# Antibody recognition of a molybdopterin synthase sulfur carrier subunit

The target was the molybdopterin synthase sulfur carrier subunit from Alphaproteobacteria.

Target sequence: MKLLYFAWIRDDIGLDGEEISLPDGVKTVGELITLLKSRGDSYERGLRASEELKVAVNLEYANLDTPISDSDEVAFFPPVTGGKND

Starting antibody Fv, numbered sequentially along each chain: VH: EVQLVQSGAEVKKPGSSVKVSCKASGGPLKLSLISWVRQAPGQGLEWMGAISLLMDETNYAQKFQGRVTITADESTSTAYMELSSLRSEDTAVYYCARSESNDVVLQYWGQGTLVTVSS VL: NFMLTQPHSVSESPGKTVTISCTRSSGNIGSNFVQWYQQRPGSAPTTVIYEDNKRPSGVPDRFSGSIDSSSNSASLTISGLKTEDEADYYCQSNEDGTVHLIFGGGTKLTVL

Co-folded model of the target and the binder:
């Protein structure tokens, strides 16, 4: 699975993207976000307000319930444009 | 390298329309937000609207609603702004600017297109 | 809908420090990130500060941004002023939860 991080998400995580192997039992965008946030403080900060994050799966707009597979490319954008979520 | 290259200067008569192009390089247009910003002579920057292909959304400033149409062509990596019913006060330099999708930081700016509206 | 108010002009001598204010008329300046753009005569704007206080690559560290919640304002501070800093400066924010951009009126910086 290929991951892309944009805007302040990229700055907080410290990567513009990465490749991972999708674990068994992680089947939706929401479950993927939970997995990524468990990796450390930078991910938890970068993916904050995860219910409001904007996500694309294979260049198509997605929501938290969108199914994913290990072959997908998933892109993360800030939740509300220019908004601060503290 | 990211670049935005705009179409050349235009001279228009009142009541006509103008369509300015903005060709983007350095990444897929679908992952960008393209804003249009104008600047009348000696005046400040004024946001006109923006297009997001990923979100399938176009947003217009209230002042321009009904006169401005912003479009894009992914195959040519080109955004367009069309302003109709031109008046002398529409004389300005028109800029396109590029943000990452769903972002409000105008990271890259086109060179500007002077549109002159005169009789 | 809110306005961002900047002083029309500021001036200072080379080597000195100048601060340009950007005051939000309603709501909270801290609700959204503030950007600062520099525009030299005859040129397109360029970003000097983004997300309140971050500098793009290539922007010298003598440019800094800050937010003051008590005065509901953002500030651009330029230390060690150089003659090439003479330009127009614009702050920019957005309507809460939207891509609708709002620019300040602009400030002409003169370095004398």
């Amino acid at each position: 699975m290929k991951l892309l991080y944009f805007a302040w998400i990229r700055d907080d995580i410290g990567l513009d993207g990465e490749e991972i192997s999708l674990p068994d039992g992680v089947k939706t965008v929401g479950e993927l976000i939970t997995l990524l946030k468990s990796r450390g403080d930078s991910y938890e900060r970068g993916l904050r307000a995860s219910e409001e994050l904007k996500v694309a799966v294979n260049l198509e707009y997605a929501n938290l319930d969108t199914p994913i597979s290990d072959s997908d490319e998933v892109a993360f954008f800030p939740p509300v444009t220019g908004g601060k979520n503290d | 390298e990211v670049q935005l290259v705009q179409s050349g200067a235009e001279v228009k008569k009142p009541g006509s329309s103008v369509k300015v192009s903005c060709k983007a390089s350095g990444g897929p247009l679908k992952l960008s937000l393209i804003s249009w910003v104008r600047q009348a002579p000696g005046q400040g920057l004024e946001w006109m609207g923006a297009i997001s292909l990923l979100m399938d959304e176009t947003n217009y400033a209230q002042k321009f609603q009904g006169r401005v149409t912003i479009t894009a062509d992914e195959s040519t990596s080109t955004a367009y702004m069309e302003l109709s019913s031109l008046r002398s006060e529409d004389t300005a330099v028109y800029y396109c600017a590029r943000s990452e999708s769903n972002d409000v930081v105008l990271q890259y700016w086109g060179q500007g297109t002077l549109v002159t509206v005169s009789s | 809908n809110f306005m961002l108010t900047q002083p029309h002009s500021v001036s200072e001598s080379p080597g000195k420090t100048v601060t340009i204010s950007c005051t939000r008329s309603s709501g909270n300046i801290g609700s959204n990130f503030v950007q600062w753009y520099q525009q030299r005569p005859g040129s397109a704007p360029t970003t000097v500060i983004y997300e309140d206080n971050k500098r793009p690559s290539g922007v010298p560290d003598r440019f800094s941004g800050s937010i003051d919640s008590s005065s509901n304002s953002a500030s651009l501070t330029i230390s060690g002023l150089k003659t090439e800093d003479e330009a127009d400066y614009y702050c920019q924010s957005n309507e809460d939860g939207t891509v609708h951009l709002i620019f300040g009126g602009g400030t002409k910086l003169t370095v004398l």

All structures and effects on binding were computed rather than measured.

1. The first candidate carried tyrosine in place of VH Leu31, a CDR-H1 residue that lay against target Leu59 and Phe77. Predicted affinity was essentially unchanged, and the starting design remained the current lead. The tyrosine kept both contacts, reached target Leu4, Phe6 and Ala75, and hydrogen-bonded to target Glu73. However, VH Lys30 lost its hydrogen bond to the target Leu59 backbone and its salt bridge with target Glu60, which may have offset the broader packing.

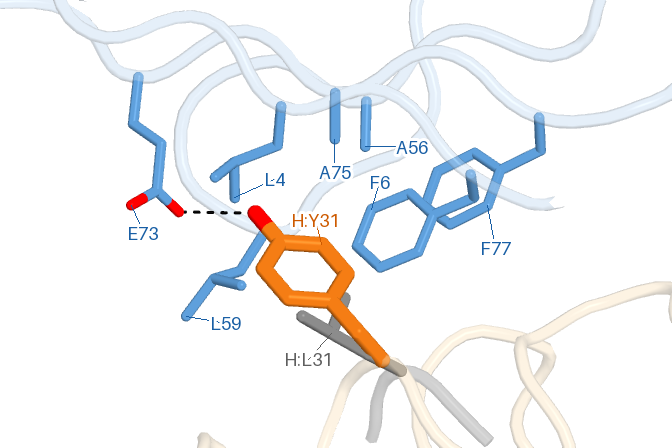
Tyrosine (orange) in place of VH Leu31 (gray), with target residues including Phe6, Leu59, Glu73 and Phe77 in blue. These views use one predicted model apiece and draw its polar contacts as dashes; the text counts only contacts that most of the models share.

2. In CDR-H3, tyrosine was tried in place of VH Glu100, which touched target Phe6, hydrogen-bonded to the backbone of target Ala7 and formed a salt bridge with target Arg10. The result was a large predicted loss. No reliable binding geometry emerged, but a bulky, neutral ring probably could not replace the carboxylate's polar interactions.

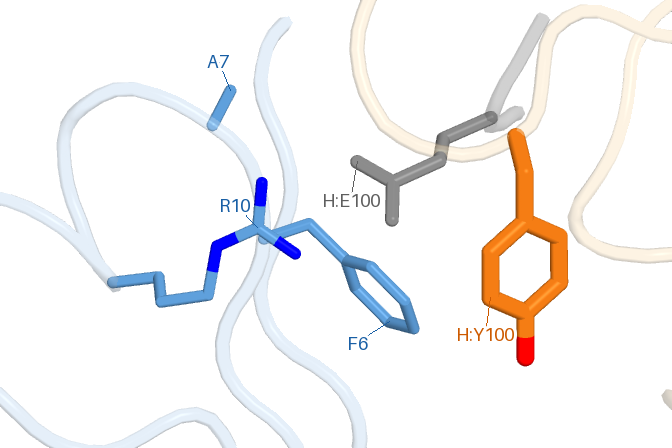
Tyrosine in place of VH Glu100, beside target Phe6, Ala7 and Arg10.

3. This candidate combined valine in place of VH Glu100, the partner of target Arg10, with leucine in place of VL Gly97, which grazed target Val80 and Thr81 from CDR-L3. It scored far below the current lead, and its position on the target was uncertain. Removal of the acid was again a plausible cause, although the leucine may have contributed.

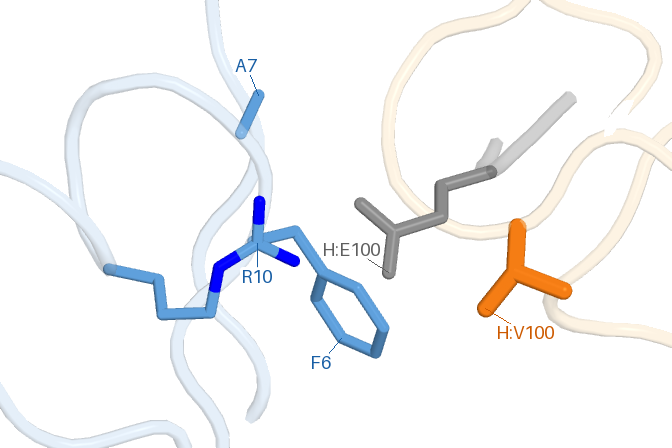
Valine in place of VH Glu100, with target Phe6, Ala7 and Arg10.

4. Aspartate was introduced in place of VL Gly30, a CDR-L1 residue whose backbone hydrogen-bonded to target Lys84. The candidate scored level with the current lead and was not kept. Despite their opposite charges, the aspartate only brushed the lysine, and the backbone bond disappeared. A new hydrogen bond between VL Tyr50 and target Asp11 may have compensated.

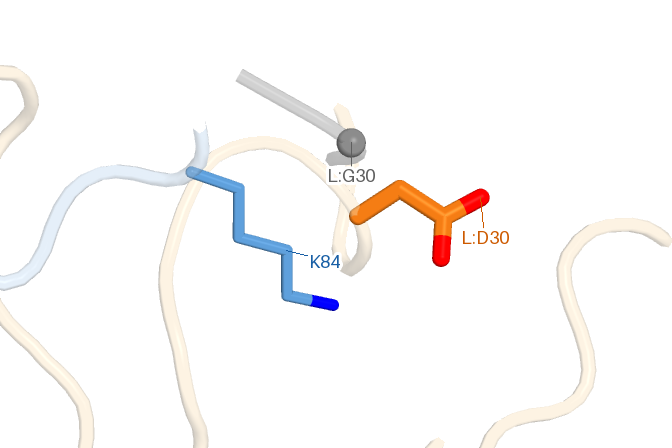
Aspartate in place of VL Gly30, near target Lys84.

5. Three mutations came together: phenylalanine in place of VH Lys30, leucine in place of VH Ser101 and alanine in place of VH Val104. The lysine had engaged target Leu59 and Glu60, while in CDR-H3 the serine rested on target Phe77 and the valine on target Gly82. Predicted affinity decreased. The complex could not be modelled with confidence, leaving a lost salt bridge, crowding by leucine and reduced packing by alanine as possible causes.

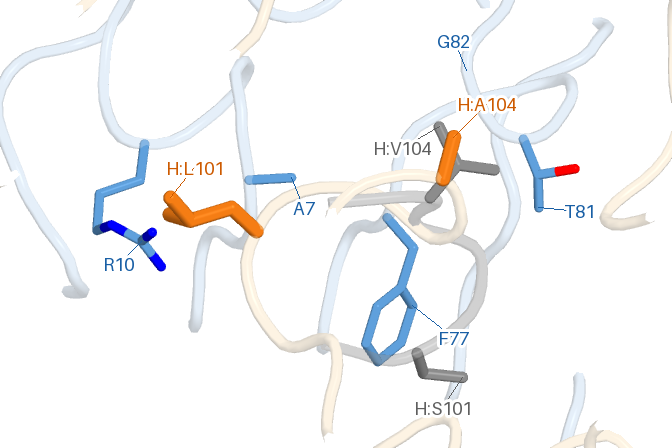
Leucine in place of VH Ser101 and alanine in place of VH Val104, overlaid on the earlier design's pose with target residues including Phe77 and Gly82.

6. The next candidate had arginine in place of VL Asn32, a CDR-L1 residue in marginal contact with target Gly83 and Lys84. The predicted effect was neutral, and the current lead stood. Arginine packed against target Gly83 and formed a salt bridge with target Asp86, while VL Phe33 reached target Gly82. These additions may have been worth little because the target's glycine-rich tail is probably mobile and exposed to water.

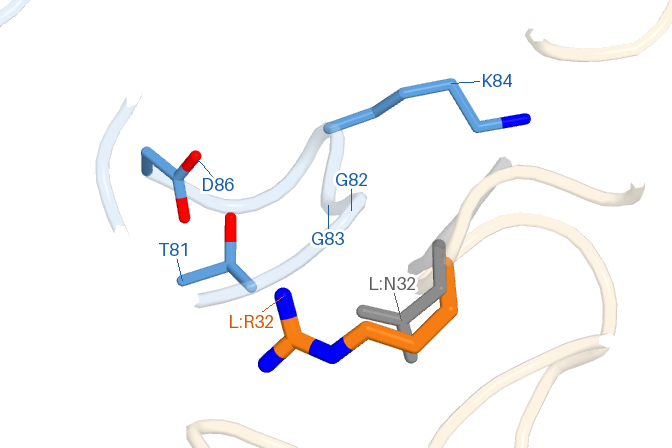
Arginine in place of VL Asn32, with target residues including Gly82, Gly83 and Asp86.

7. In the same loop, asparagine stood in place of VL Ser31, which scarcely met target Lys84. Predicted affinity held about steady, and the mutation was not retained. A hydrogen bond formed between the asparagine's backbone and that of target Lys84, perhaps merely replacing bonds to water.

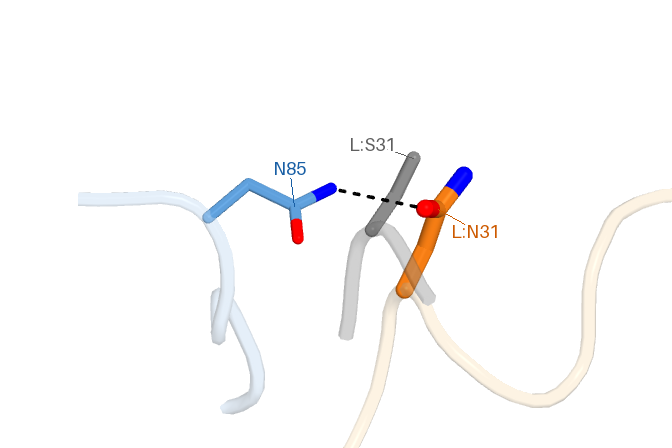
Asparagine in place of VL Ser31, near target Asn85.

8. CDR-H3 received proline in place of VH Asn102, which hydrogen-bonded to the target Pro78 backbone, and glutamate in place of VH Asp103, which lightly touched target Ala7. The pair gave a predicted loss, with no dependable model of its contacts. Proline cannot donate a hydrogen bond and restricts loop shape, either of which could have mattered, but its effect was not separated from the glutamate's.

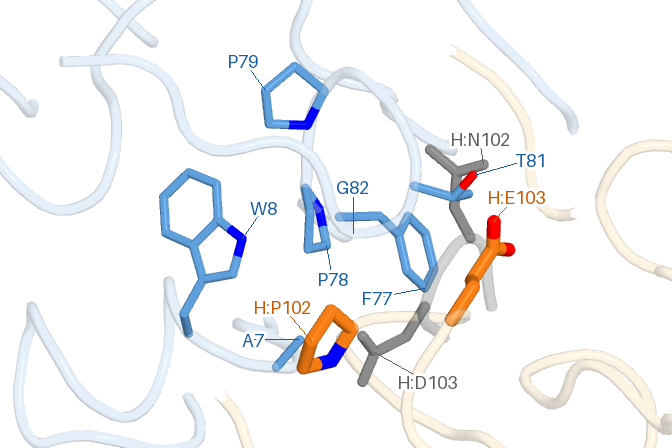
Proline in place of VH Asn102 and glutamate in place of VH Asp103, overlaid on the earlier design's pose with target residues including Ala7 and Pro78.

9. Glutamate was tried in place of VL Asp52, a CDR-L2 residue that formed a salt bridge with target Lys84. The candidate scored below the current lead, and its binding geometry was unresolved. Since the charge was conserved, the longer side chain may have fitted poorly.

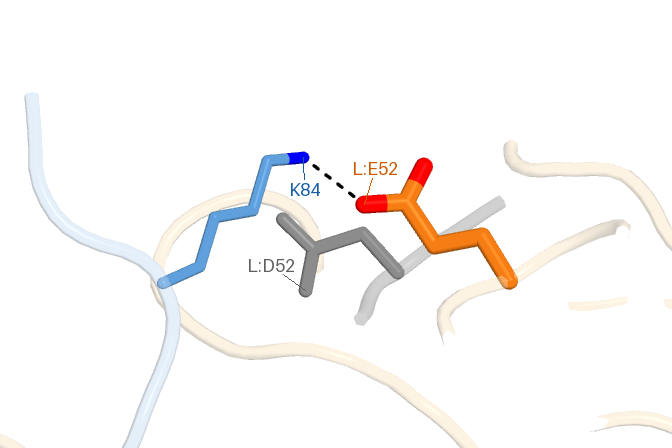
Glutamate in place of VL Asp52, beside target Lys84.

10. This candidate paired phenylalanine in place of VH Met55, which lay against target Lys54 and Tyr61 from CDR-H2, with aspartate in place of VH Glu100, the acid engaging target Phe6, Ala7 and Arg10. Predicted affinity increased, and it became the current lead. Both new residues preserved the old interactions, the aspartate added packing against target Ala7, and VH Leu31 reached target Phe6. A shorter acid may have drawn the surfaces together, and a rigid ring may have suited target Tyr61, but this comparison could not divide the credit.

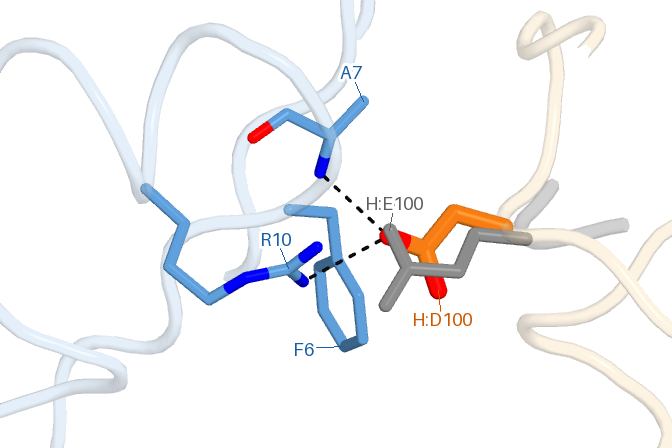
Aspartate in place of VH Glu100, with target Phe6, Ala7 and Arg10.

11. Glutamate returned in place of VH Asp100, which sat against target Phe6, Ala7 and Arg10, together with tyrosine in place of VL Gly97 at the rim of the interface. Predicted affinity decreased. The glutamate kept the polar bonds but not the packing on target Ala7, and VL Glu51 lost contact with target Trp8. Meanwhile the tyrosine met target Thr81, and VH Phe55 reached target Phe77. The result was consistent with a preference for the shorter acid, although the tyrosine could also have been responsible.

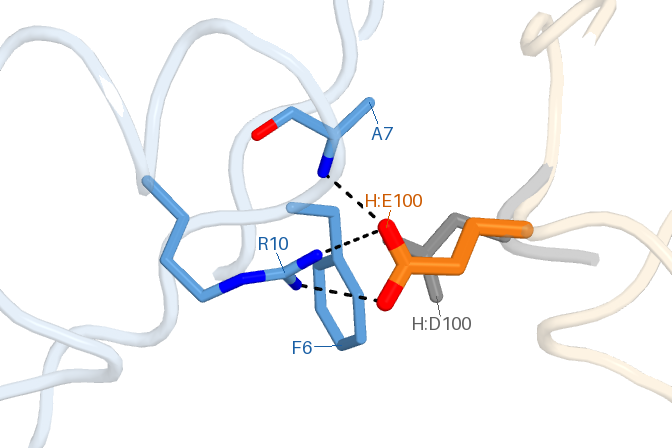
Glutamate in place of VH Asp100, with target Phe6, Ala7 and Arg10.

12. Methionine alone was restored in place of VH Phe55, the ring resting on target Lys54 and Tyr61. A large predicted loss followed, and the antibody could no longer be placed reliably. This isolated the phenylalanine as important, at least alongside VH Asp100. Its flat face probably supported those target side chains better than flexible methionine did.

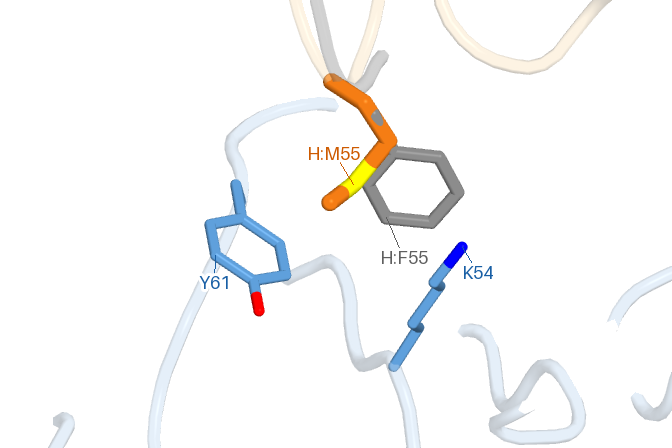
Methionine in place of VH Phe55, beside target Lys54 and Tyr61.

13. In CDR-H1, tyrosine was introduced in place of VH Ser32, which had no consistent contact with the target. The candidate scored far above the current lead and replaced it. The ring packed against target Phe6, while VH Pro28 gained contact with target Leu59 and VL Tyr50 hydrogen-bonded to target Asp11. The likely advantage was that it covered hydrophobic surface without sacrificing an existing interaction.

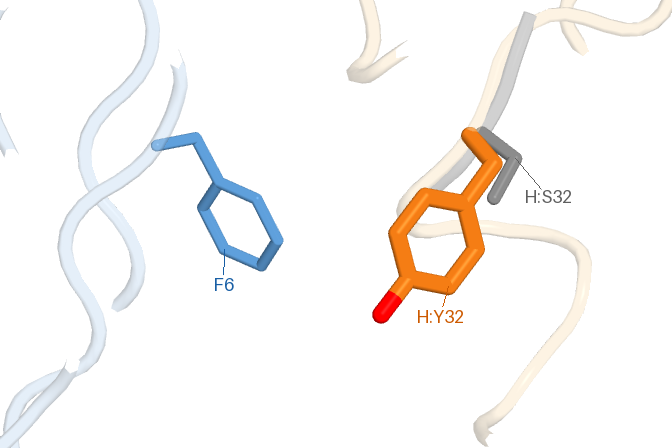
Tyrosine in place of VH Ser32, beside target Phe6.

14. Serine was tried in place of VH Asp103, which by then rested against target Ala7. The mutation was expected neither to help nor to hurt, and the current lead stayed. Serine made only glancing contact with that alanine, suggesting that neither the packing nor the charge contributed much here.

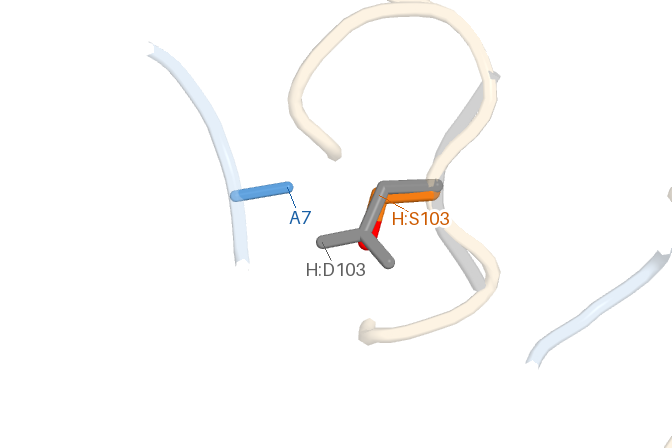
Serine in place of VH Asp103, near target Ala7.

15. This candidate carried threonine in place of VH Pro28, which touched target Leu59, and tyrosine in place of VH Leu31, which touched target Phe6, Leu59 and Phe77. It scored about even with the current lead and was set aside. Tyrosine again added target Leu4, Ala75 and a hydrogen bond to Glu73, whereas threonine largely gave up the proline's contact. The effects may have cancelled, or both may have been small.

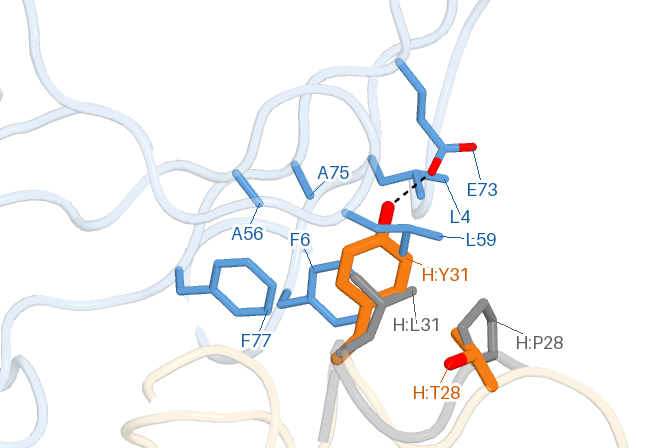
Threonine in place of VH Pro28 and tyrosine in place of VH Leu31, with target residues including Leu59, Glu73 and Phe77.

16. Glycine in place of VH Ser101, which leaned on target Phe77, was combined with asparagine in place of VL Asp52, the salt-bridge partner of target Lys84. The outcome was a predicted loss. Glycine only skimmed the target, VH Leu31 and VH Asp100 lost contact with target Phe6, and VH Asp100 also lost its bond to the target Ala7 backbone. A hydrogen bond from the asparagine to target Asn85 and a salt bridge from VH Asp103 to target Lys54 did not make up the difference. Glycine may have loosened CDR-H3, although it was not tested alone.

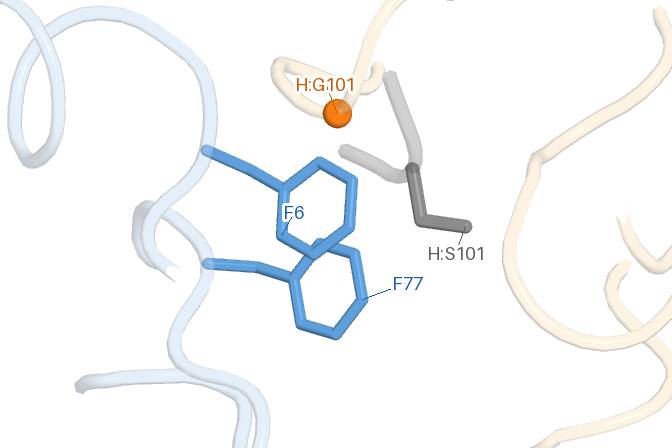
Glycine in place of VH Ser101, with target Phe6 and Phe77.

17. This candidate combined tyrosine in place of VH Leu31, serine in place of VH Asp103 and asparagine in place of VL Asp52. The leucine had touched target Phe6, Leu59 and Phe77, and the two acids had engaged target Ala7 and Lys84, respectively. The combination gave a predicted gain and became the current lead. Tyrosine extended the packing to target Leu4 and Ala75 and hydrogen-bonded to target Glu73, while VH Lys30 kept its bonds. Serine and asparagine made only faint contacts, and target Lys84 lost both its salt bridge and its hydrogen bond to the VL Gly30 backbone. Each mutation had appeared earlier without a gain, so they may have acted jointly, in a way the contacts did not explain.

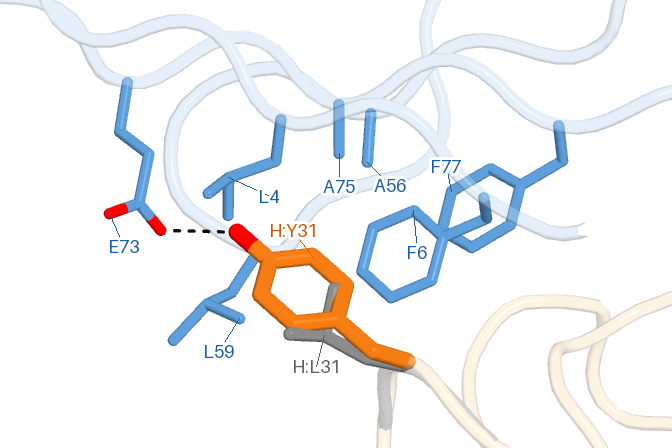
Tyrosine in place of VH Leu31, with target residues including Leu4, Phe6, Glu73 and Ala75.

Candidate 17 was the best design overall, with a confidently modelled interface and a large predicted gain over the start. It carried Tyr31, Tyr32, Phe55, Asp100 and Ser103 in VH, and Asn52 in VL.

Final sequence: VH: EVQLVQSGAEVKKPGSSVKVSCKASGGPLKYYLISWVRQAPGQGLEWMGAISLLFDETNYAQKFQGRVTITADESTSTAYMELSSLRSEDTAVYYCARSDSNSVVLQYWGQGTLVTVSS VL: NFMLTQPHSVSESPGKTVTISCTRSSGNIGSNFVQWYQQRPGSAPTTVIYENNKRPSGVPDRFSGSIDSSSNSASLTISGLKTEDEADYYCQSNEDGTVHLIFGGGTKLTVL

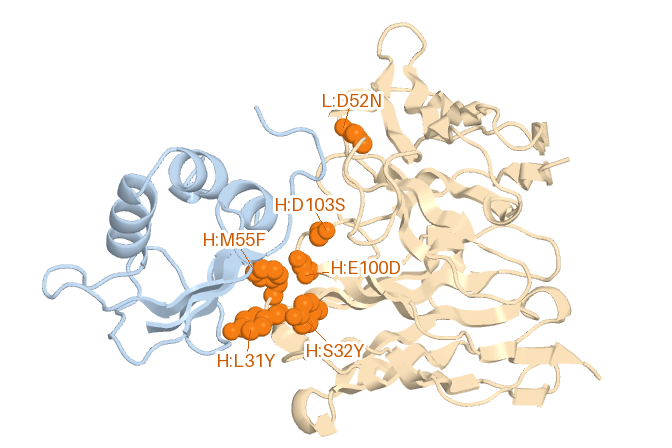
The final complex, with the target in pale blue, the antibody in pale orange and side chains that differ from the start as orange spheres.

The predictions favored a binder that covered the target's hydrophobic surface with aromatic VH side chains. The clearest cases were VH Tyr32 on target Phe6 and VH Phe55 on target Lys54 and Tyr61. VH Tyr31 spanned the patch around target Leu59 and Phe77, but accompanied a gain only in combination. The predictions also favored an acid at VH position 100, aspartate in the best design, to engage target Arg10 and the Ala7 backbone.

Around this core, the best design retained VH Lys30 against target Glu60, VH Leu54 and Ser101 against target Phe77, and VH Asn102 bonded to the target Pro78 backbone. VL Phe33 covered target Trp8, while VL Tyr50 and Lys54 made polar contacts with target Asp11. Extra contacts with the target's tail brought no predicted benefit.

Mutations expected to hurt included an uncharged, hydrophobic residue at VH position 100, methionine at VH position 55 alongside VH Asp100, and glutamate at VL position 52. Leucine or glycine at VH position 101 and proline at VH position 102 also warranted caution, although each was seen only with other mutations.